# Mutating a minibinder against a universal stress protein

The target was a universal stress protein from Enterobacteriaceae.

Target sequence: MYNTILMPVDVFEMELSDKAIRHAEFLAQEEGIIHLLHVLPGSANLSLHRFAADIRRFEEHLEAEANQRLQTLKQHFTLPESRLRSHVRFGSVRDEVNAMAKELHADVVVIGSHDPSITTHLLGSNASSVVRHAHVPVFVVR

Starting binder: SDRERRRERRRLRRRIREPAEAGDRRAEILALLEFIKFLAEEFGLSEDEEADIEYLERAVEHFMR

Predicted starting complex, target first:
């Protein structure tokens, strides 16, 4: 039984398929909670003391847009809102997915299909990195 | 030159101020992105950072539609 499921998503560029949603819901069964995570690029190299406010302002705009789209994405799940959580983080996908999986004690990471312009034998770089560095089971939905 | 870079940096930063004061969210986001691209070029980009900037450009274009 999977009580805590982490789903990294890209609400700007990747449409999460109904298939991926149904698999995550099947794994959650009666009591599991699904956590949606969108990771935005961190701007640490660009964070200078004099420019930190401008960079933070940009990040605030991106976070607001991502959160709005995550709320819309929740509407495609059949689970009640009490079993869905959404998160936005800044950093690398690998590091933030692993950090959140550890923080939540995730039982599984569920990854949906990536970029239809790439062959089905290749994962996108973010998904590949998650698979290679995960410390919990990874369920890849193609 | 260093002087030219400092002048361009100040110009781009000023371009953020006007839309921010006017509450023009779309213009502010575009000005901020331009400024961040300039900073990234000034301080150098790795392949990962170039991909991040390209992603941010696409993301901004996507939600500006």
């Amino acid at each position: 039984m999977y009580n805590t499921i982490l789903m990294p998503v890209d609400v700007f560029e990747m449409e999460l398929s109904d298939k991926a949603i149904r698999h995550a819901e099947f794994l959650a069964q009666e009591e599991g909670i699904i956590h949606l995570l969108h990771v935005l690029p961190g701007s640490a190299n660009l964070s200078l003391h004099r420019f930190a406010a401008d960079i933070r302002r940009f990040e605030e705009h991106l976070e607001a847009e991502a959160n709005q789209r995550l709320q819309t994405l929740k509407q495609h799940f059949t689970l009640p809102e009490s079993r869905l959580r959404s998160h936005v983080r800044f950093g690398s996908v690998r590091d933030e997915v692993n950090a959140m999986a550890k923080e939540l004690h995730a039982d599984v990471v569920v990854i949906g299909s990536h970029d239809p312009s790439i062959t089905t034998h290749l994962l996108g770089s973010n998904a590949s990195s998650v698979v290679r560095h995960a410390h919990v089971p990874v369920f890849v939905v193609r | 030159s260093d002087r030219e870079r400092r002048r361009e940096r100040r110009r781009l930063r000023r371009r953020i101020r006007e839309p921010a004061e006017a509450g023009d969210r779309r213009a502010e986001i575009l000005a901020l992105l331009e400024f961040i691209k300039f900073l990234a070029e000034e301080f150098g980009l790795s392949e990962d950072e170039e991909a991040d900037i390209e992603y941010l450009e696409r993301a901004v274009e996507h939600f500006m539609r």

Every structure and binding outcome here came from computer prediction, and none was measured.

## Round 1: L33→R

L33, on the binder's second helix, rested against target F58. Predicted affinity for the target after L33→R was sharply reduced, and the starting sequence remained the working design.

The mutant could not be placed on the target with confidence. Arginine probably brought a charge into a greasy spot, where giving up its surrounding water would be costly.

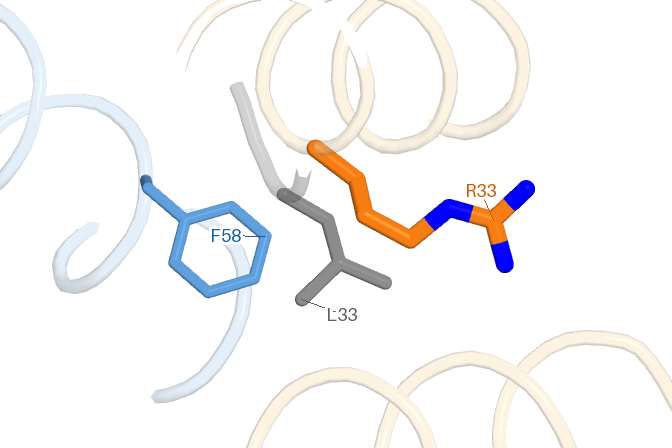
L33→R beside target F58, with the old side chain in gray, the new one in orange and target residues in blue. Dashes in these pictures mark polar contacts in a single prediction; the text follows the consensus of the predictions, so the two can differ.

## Round 2: F43→P

Binder F43, late in helix 2, touched target L48. A note on F43→P: modelled binding went down a long way, so the mutation was dropped.

Proline made no consistent contact with the target, and binder E49 stopped packing against target N45. Proline lacks the backbone NH that a helix uses for hydrogen bonding, so it may have distorted this stretch as well as removing a hydrophobic contact.

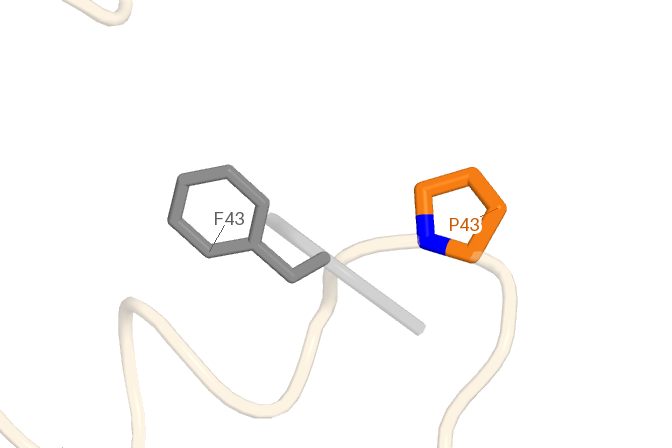
F43→P, with the old binder overlaid on the new pose and no target residue near enough to draw.

## Round 3: F63→E

F63, on binder helix 3, lay against target F12, L62 and E65. Basically, F63→E pushed predicted binding downward, and it was not kept.

The glutamate lost F12 and L62 and sat close to the like-charged E65, which also lost its salt bridge to binder R25. New contacts elsewhere, including binder I29 with target F58, did not compensate. Lost hydrophobic packing and charge repulsion both probably contributed.

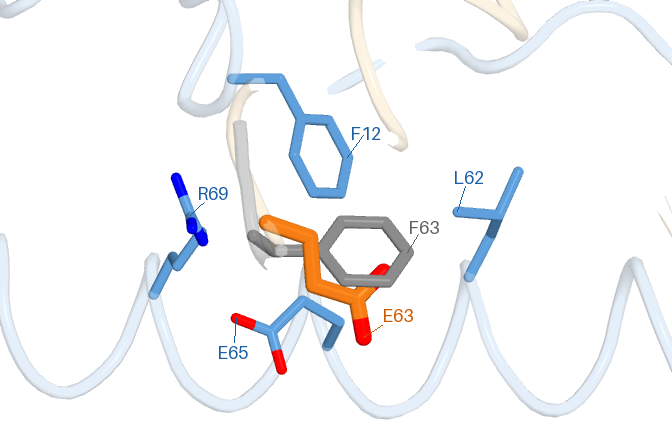
F63→E with target F12, L62, E65 and R69.

## Round 4: D52→W

Binder D52, in helix 3, sat against P41 in a target loop. After D52→W, the binder was expected to bind more loosely, so aspartate stayed.

Tryptophan hydrogen-bonded to the P41 backbone and reached target L46 and I55. However, binder E49, Y55 and L56 lost their packing against target N45, D10 and P41, respectively. The large ring seemed to gain its contacts by unsettling its neighbors.

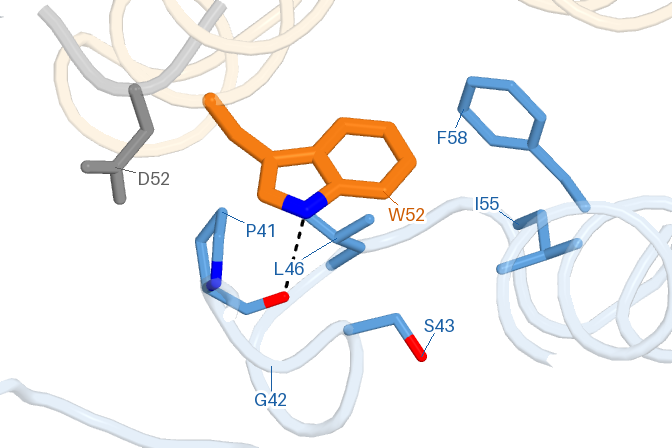
D52→W with target P41, G42, S43, L46, I55 and F58.

## Round 5: L33→A

This mutation returned to binder L33, the helix 2 partner of target F58. With the working design as reference, computed affinity following L33→A decreased steeply, and leucine was retained.

Again, no reliable binding arrangement emerged. Alanine adds no charge, so charge alone could not explain both results at this position. It apparently needed a sizeable hydrophobic side chain, whether to cover F58, to support the binder's own fold, or both.

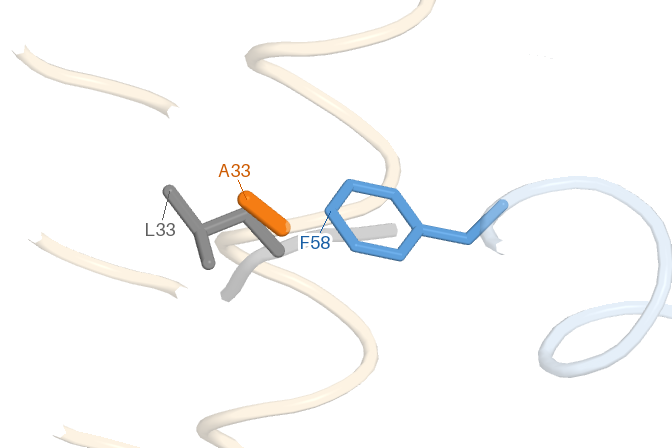
L33→A beside target F58.

## Round 6: R13→K

R13, on binder helix 1, formed a salt bridge with target D54. Predicted affinity after R13→K was essentially unchanged, and the working design kept its arginine.

Lysine preserved the bridge and also lay against D54. Both side chains are long and positive, which probably made them interchangeable here.

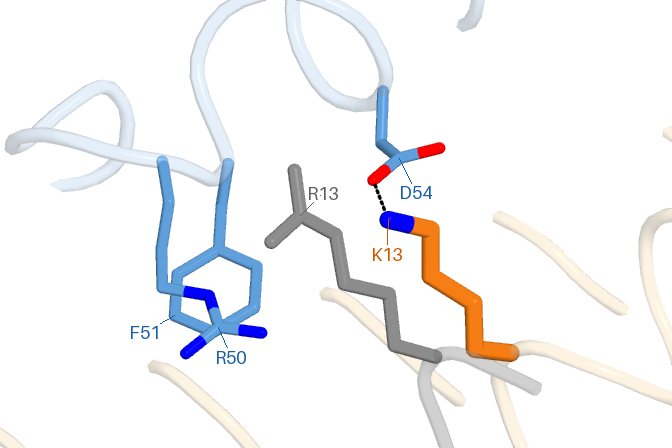
R13→K with target R50, F51 and D54.

## Round 7: I29→L

Binder I29, in helix 2, contacted H61 on a target helix. As for I29→L, modelled binding went down, and the mutation was set aside.

Leucine touched target F58 and L62 as well as H61, but binder V60 lost target F58 and binder H62 stopped packing against target F12. Moving the side chain's branch point outward may have crowded helix 3 out of its best fit.

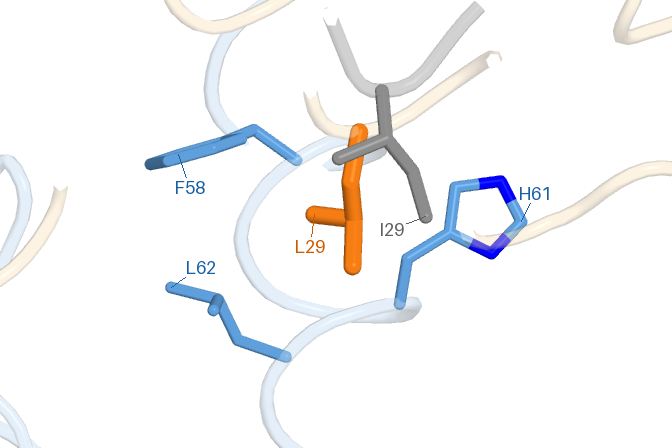
I29→L with target F58, H61 and L62.

## Round 8: F35→P

F35, in the middle of binder helix 2, leaned on target F51 and D54. F35→P drove predicted binding far downward and was discarded.

The prediction gave no trustworthy placement for this binder. A mid-helix proline likely disrupted a main binding helix, although that effect could not be separated from the loss of the aromatic ring.

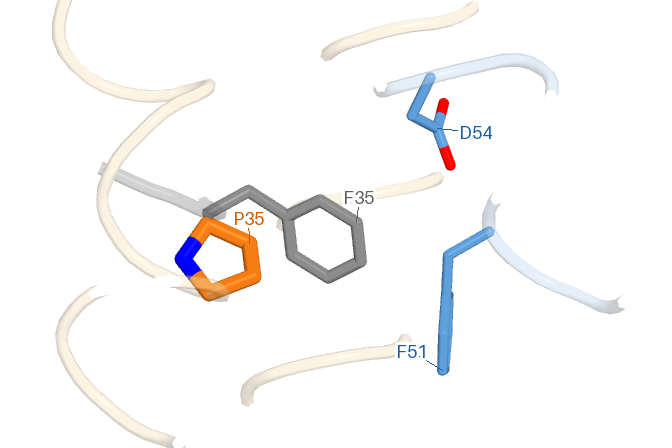
F35→P, with the variant overlaid on the earlier design's pose and target F51 and D54 shown.

## Round 9: R25→Y

Binder R25, early in helix 2, touched target H61 and E65 and formed a salt bridge with the latter. After R25→Y, the binder was predicted to bind much as before, so the working design stood.

Tyrosine kept only the H61 contact. The bridge was apparently dispensable, perhaps because water weakens exposed charge pairs, or because the ring made up the difference.

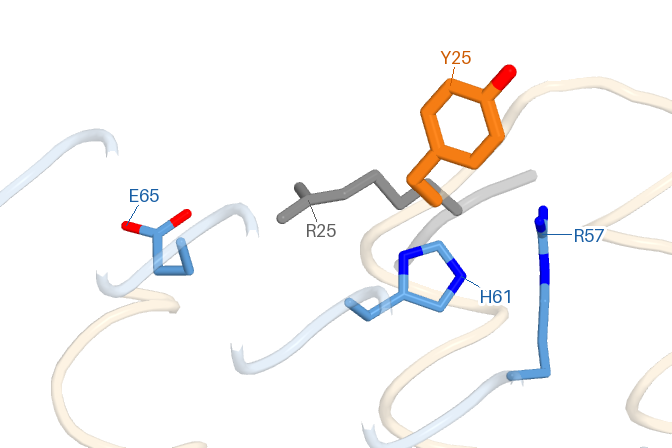
R25→Y with target R57, H61 and E65.

## Round 10: E49→Q

E49, on binder helix 3, lay against target loop residue N45 and hydrogen-bonded to it. Relative to the working design, computed affinity following E49→Q was roughly maintained, and glutamate stayed.

Glutamine only grazed N45, which suggested that neither the hydrogen bond nor the negative charge contributed much.

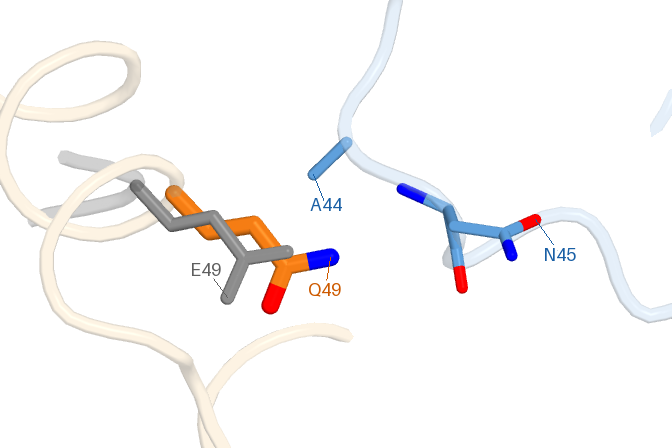
E49→Q with target A44 and N45.

## Round 11: F43→L

Binder F43, the helix 2 residue touching target L48, was changed again. Predicted affinity after F43→L was about the same, and the mutation was not carried forward.

Leucine held on to L48 and added target L46. Together with the proline result, this suggested that a helix-friendly hydrophobic residue was enough here, aromatic or not.

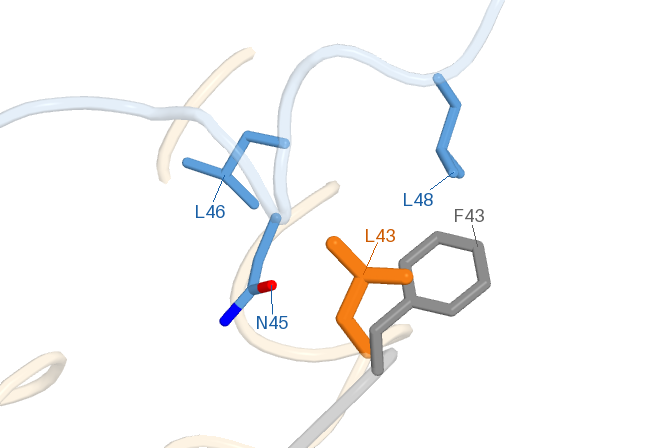
F43→L with target N45, L46 and L48.

## Round 12: F63→I

This mutation revisited binder F63, which met target F12, L62 and E65 from helix 3. A note on F63→I: modelled binding went up, and this became the working design.

Isoleucine kept F12 and E65 but no longer reached L62, so the contacts alone did not explain the gain. A smaller hydrophobic group may have fitted more comfortably beside F12, without the charge that glutamate had placed near E65.

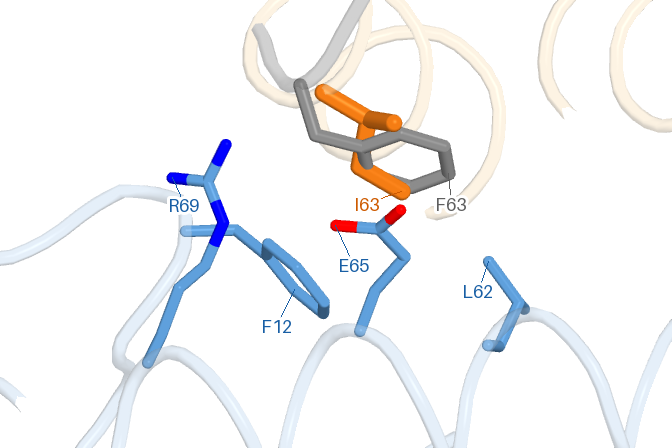
F63→I with target F12, L62, E65 and R69.

## Round 13: L32→Y

Binder L32, in helix 2, nestled against D54, R57 and F58 on a target helix. Basically, L32→Y pushed predicted binding downward from the F63→I design, and it was left out.

Tyrosine kept those partners and added target H61. Meanwhile, binder V60 lost target F58, and binder R26 came near the like-charged target R69. The bulkier ring may have shifted how the binder sat.

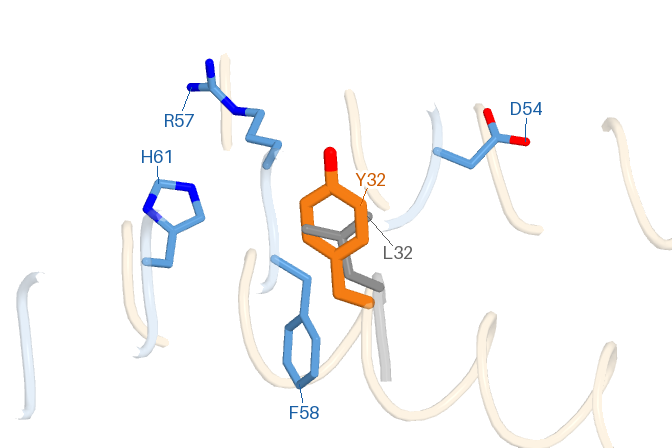
L32→Y with target D54, R57, F58 and H61.

## Round 14: A59→R

A59, on binder helix 3, touched F12 in a target loop. After A59→R, the binder was expected to bind much more loosely, so alanine remained.

No dependable model of the complex resulted. Alanine lets a helix approach its partner closely, and there was probably no room for a long, charged side chain.

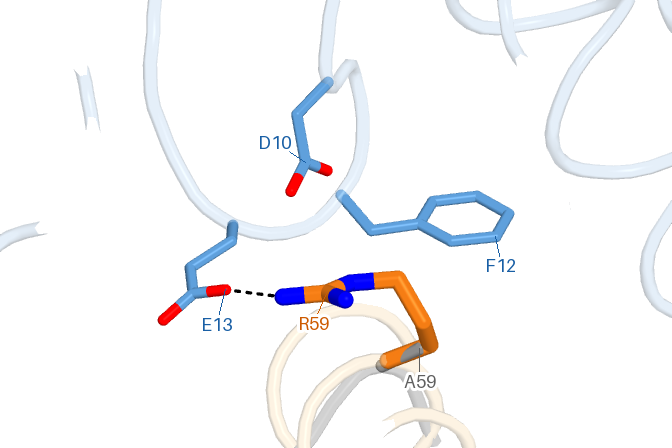
A59→R with target D10, F12 and E13.

## Round 15: L39→V

Binder L39, in helix 2, contacted target F51. Against the working design, computed affinity following L39→V held about level, and leucine was kept.

Valine touched both F51 and target L48, while binder E49 gained target L46. This patch seemed to tolerate a somewhat smaller hydrophobic residue.

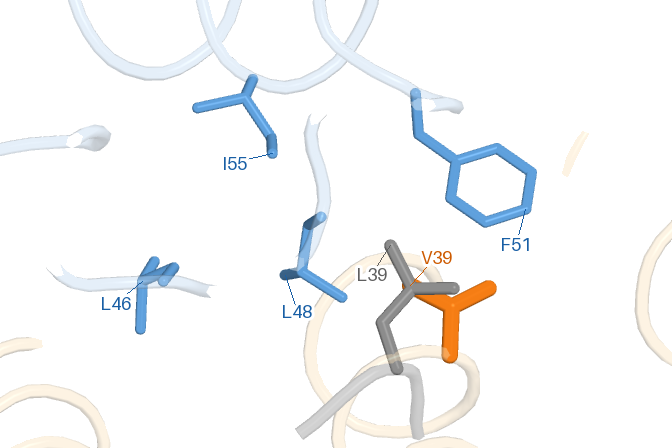
L39→V with target L46, L48, F51 and I55.

## Round 16: A40→Y

Binder A40, in helix 2, only brushed target L46. Predicted affinity after A40→Y improved, and the mutation joined F63→I in the working design.

Tyrosine settled against target L48, and binder F43 gained target S47, although binder H62 lost a backbone hydrogen bond with target R69. The ring likely filled space that alanine had left open, covering more hydrophobic surface.

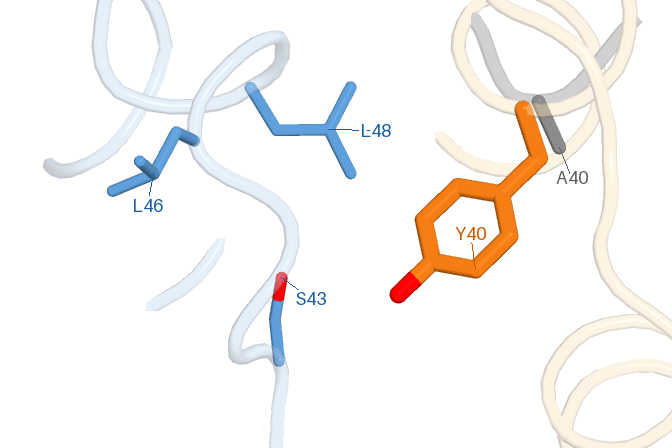
A40→Y with target S43, L46 and L48.

## Round 17: R13→H

In the working design, binder R13 on helix 1 touched target F51 and formed a salt bridge with target D54. With R13→H, modelled binding more or less stayed put, so arginine was retained.

Histidine hydrogen-bonded to D54 instead. Both it and binder F43 lost touch with F51, while binder R25 gained a hydrogen bond to the target H61 backbone. Since lysine was also tolerated, a polar partner for D54 appeared sufficient.

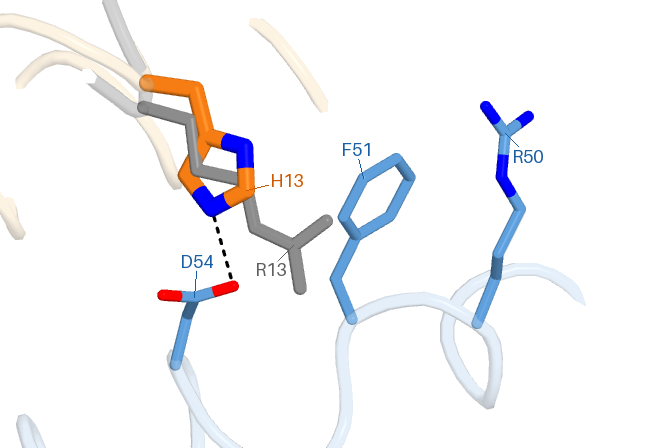
R13→H with target R50, F51 and D54.

## The final design

The best design carried A40→Y and F63→I. It was predicted to bind far better than the starting binder, with a confidently modelled interface.

Final binder: SDRERRRERRRLRRRIREPAEAGDRRAEILALLEFIKFLYEEFGLSEDEEADIEYLERAVEHIMR

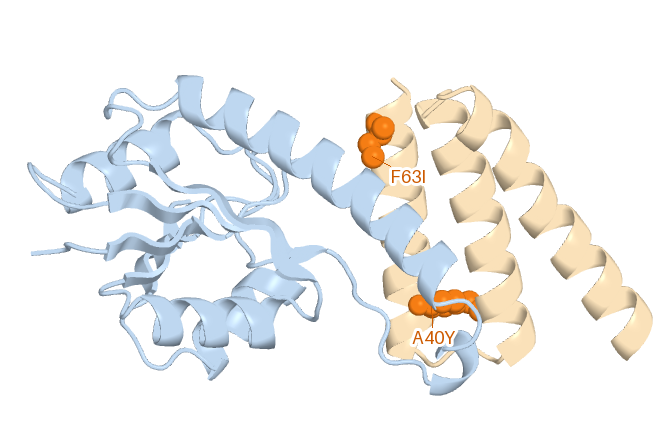
The final complex, with the target in pale blue, the binder in pale orange and the side chains that differ from the start as orange spheres.

## What this target wants from a binder

The predictions favored well-fitted hydrophobic side chains on intact helices. Binder L32, L33, I36, L56 and V60 surrounded target F58, and L33 tolerated neither substitute tried. Binder F35, L39, Y40 and F43 covered the patch at target L48 and F51, where tyrosine beat alanine at binder position 40 and smaller hydrophobic residues were acceptable at 39 and 43. Beside target F12, the models preferred a small residue at binder position 59 and isoleucine at 63.

The polar contacts at binder positions 13, 25 and 49 were more forgiving. Binder E28, Y55, R58 and H62 also made polar contacts, but went untested.

The predictions argued against proline in helix 2, arginine at binder positions 33 and 59, and an acid facing target E65. They also disfavored more bulk at binder positions 32 and 52 and leucine at 29, each of which reached more target residues while its neighbors lost contacts.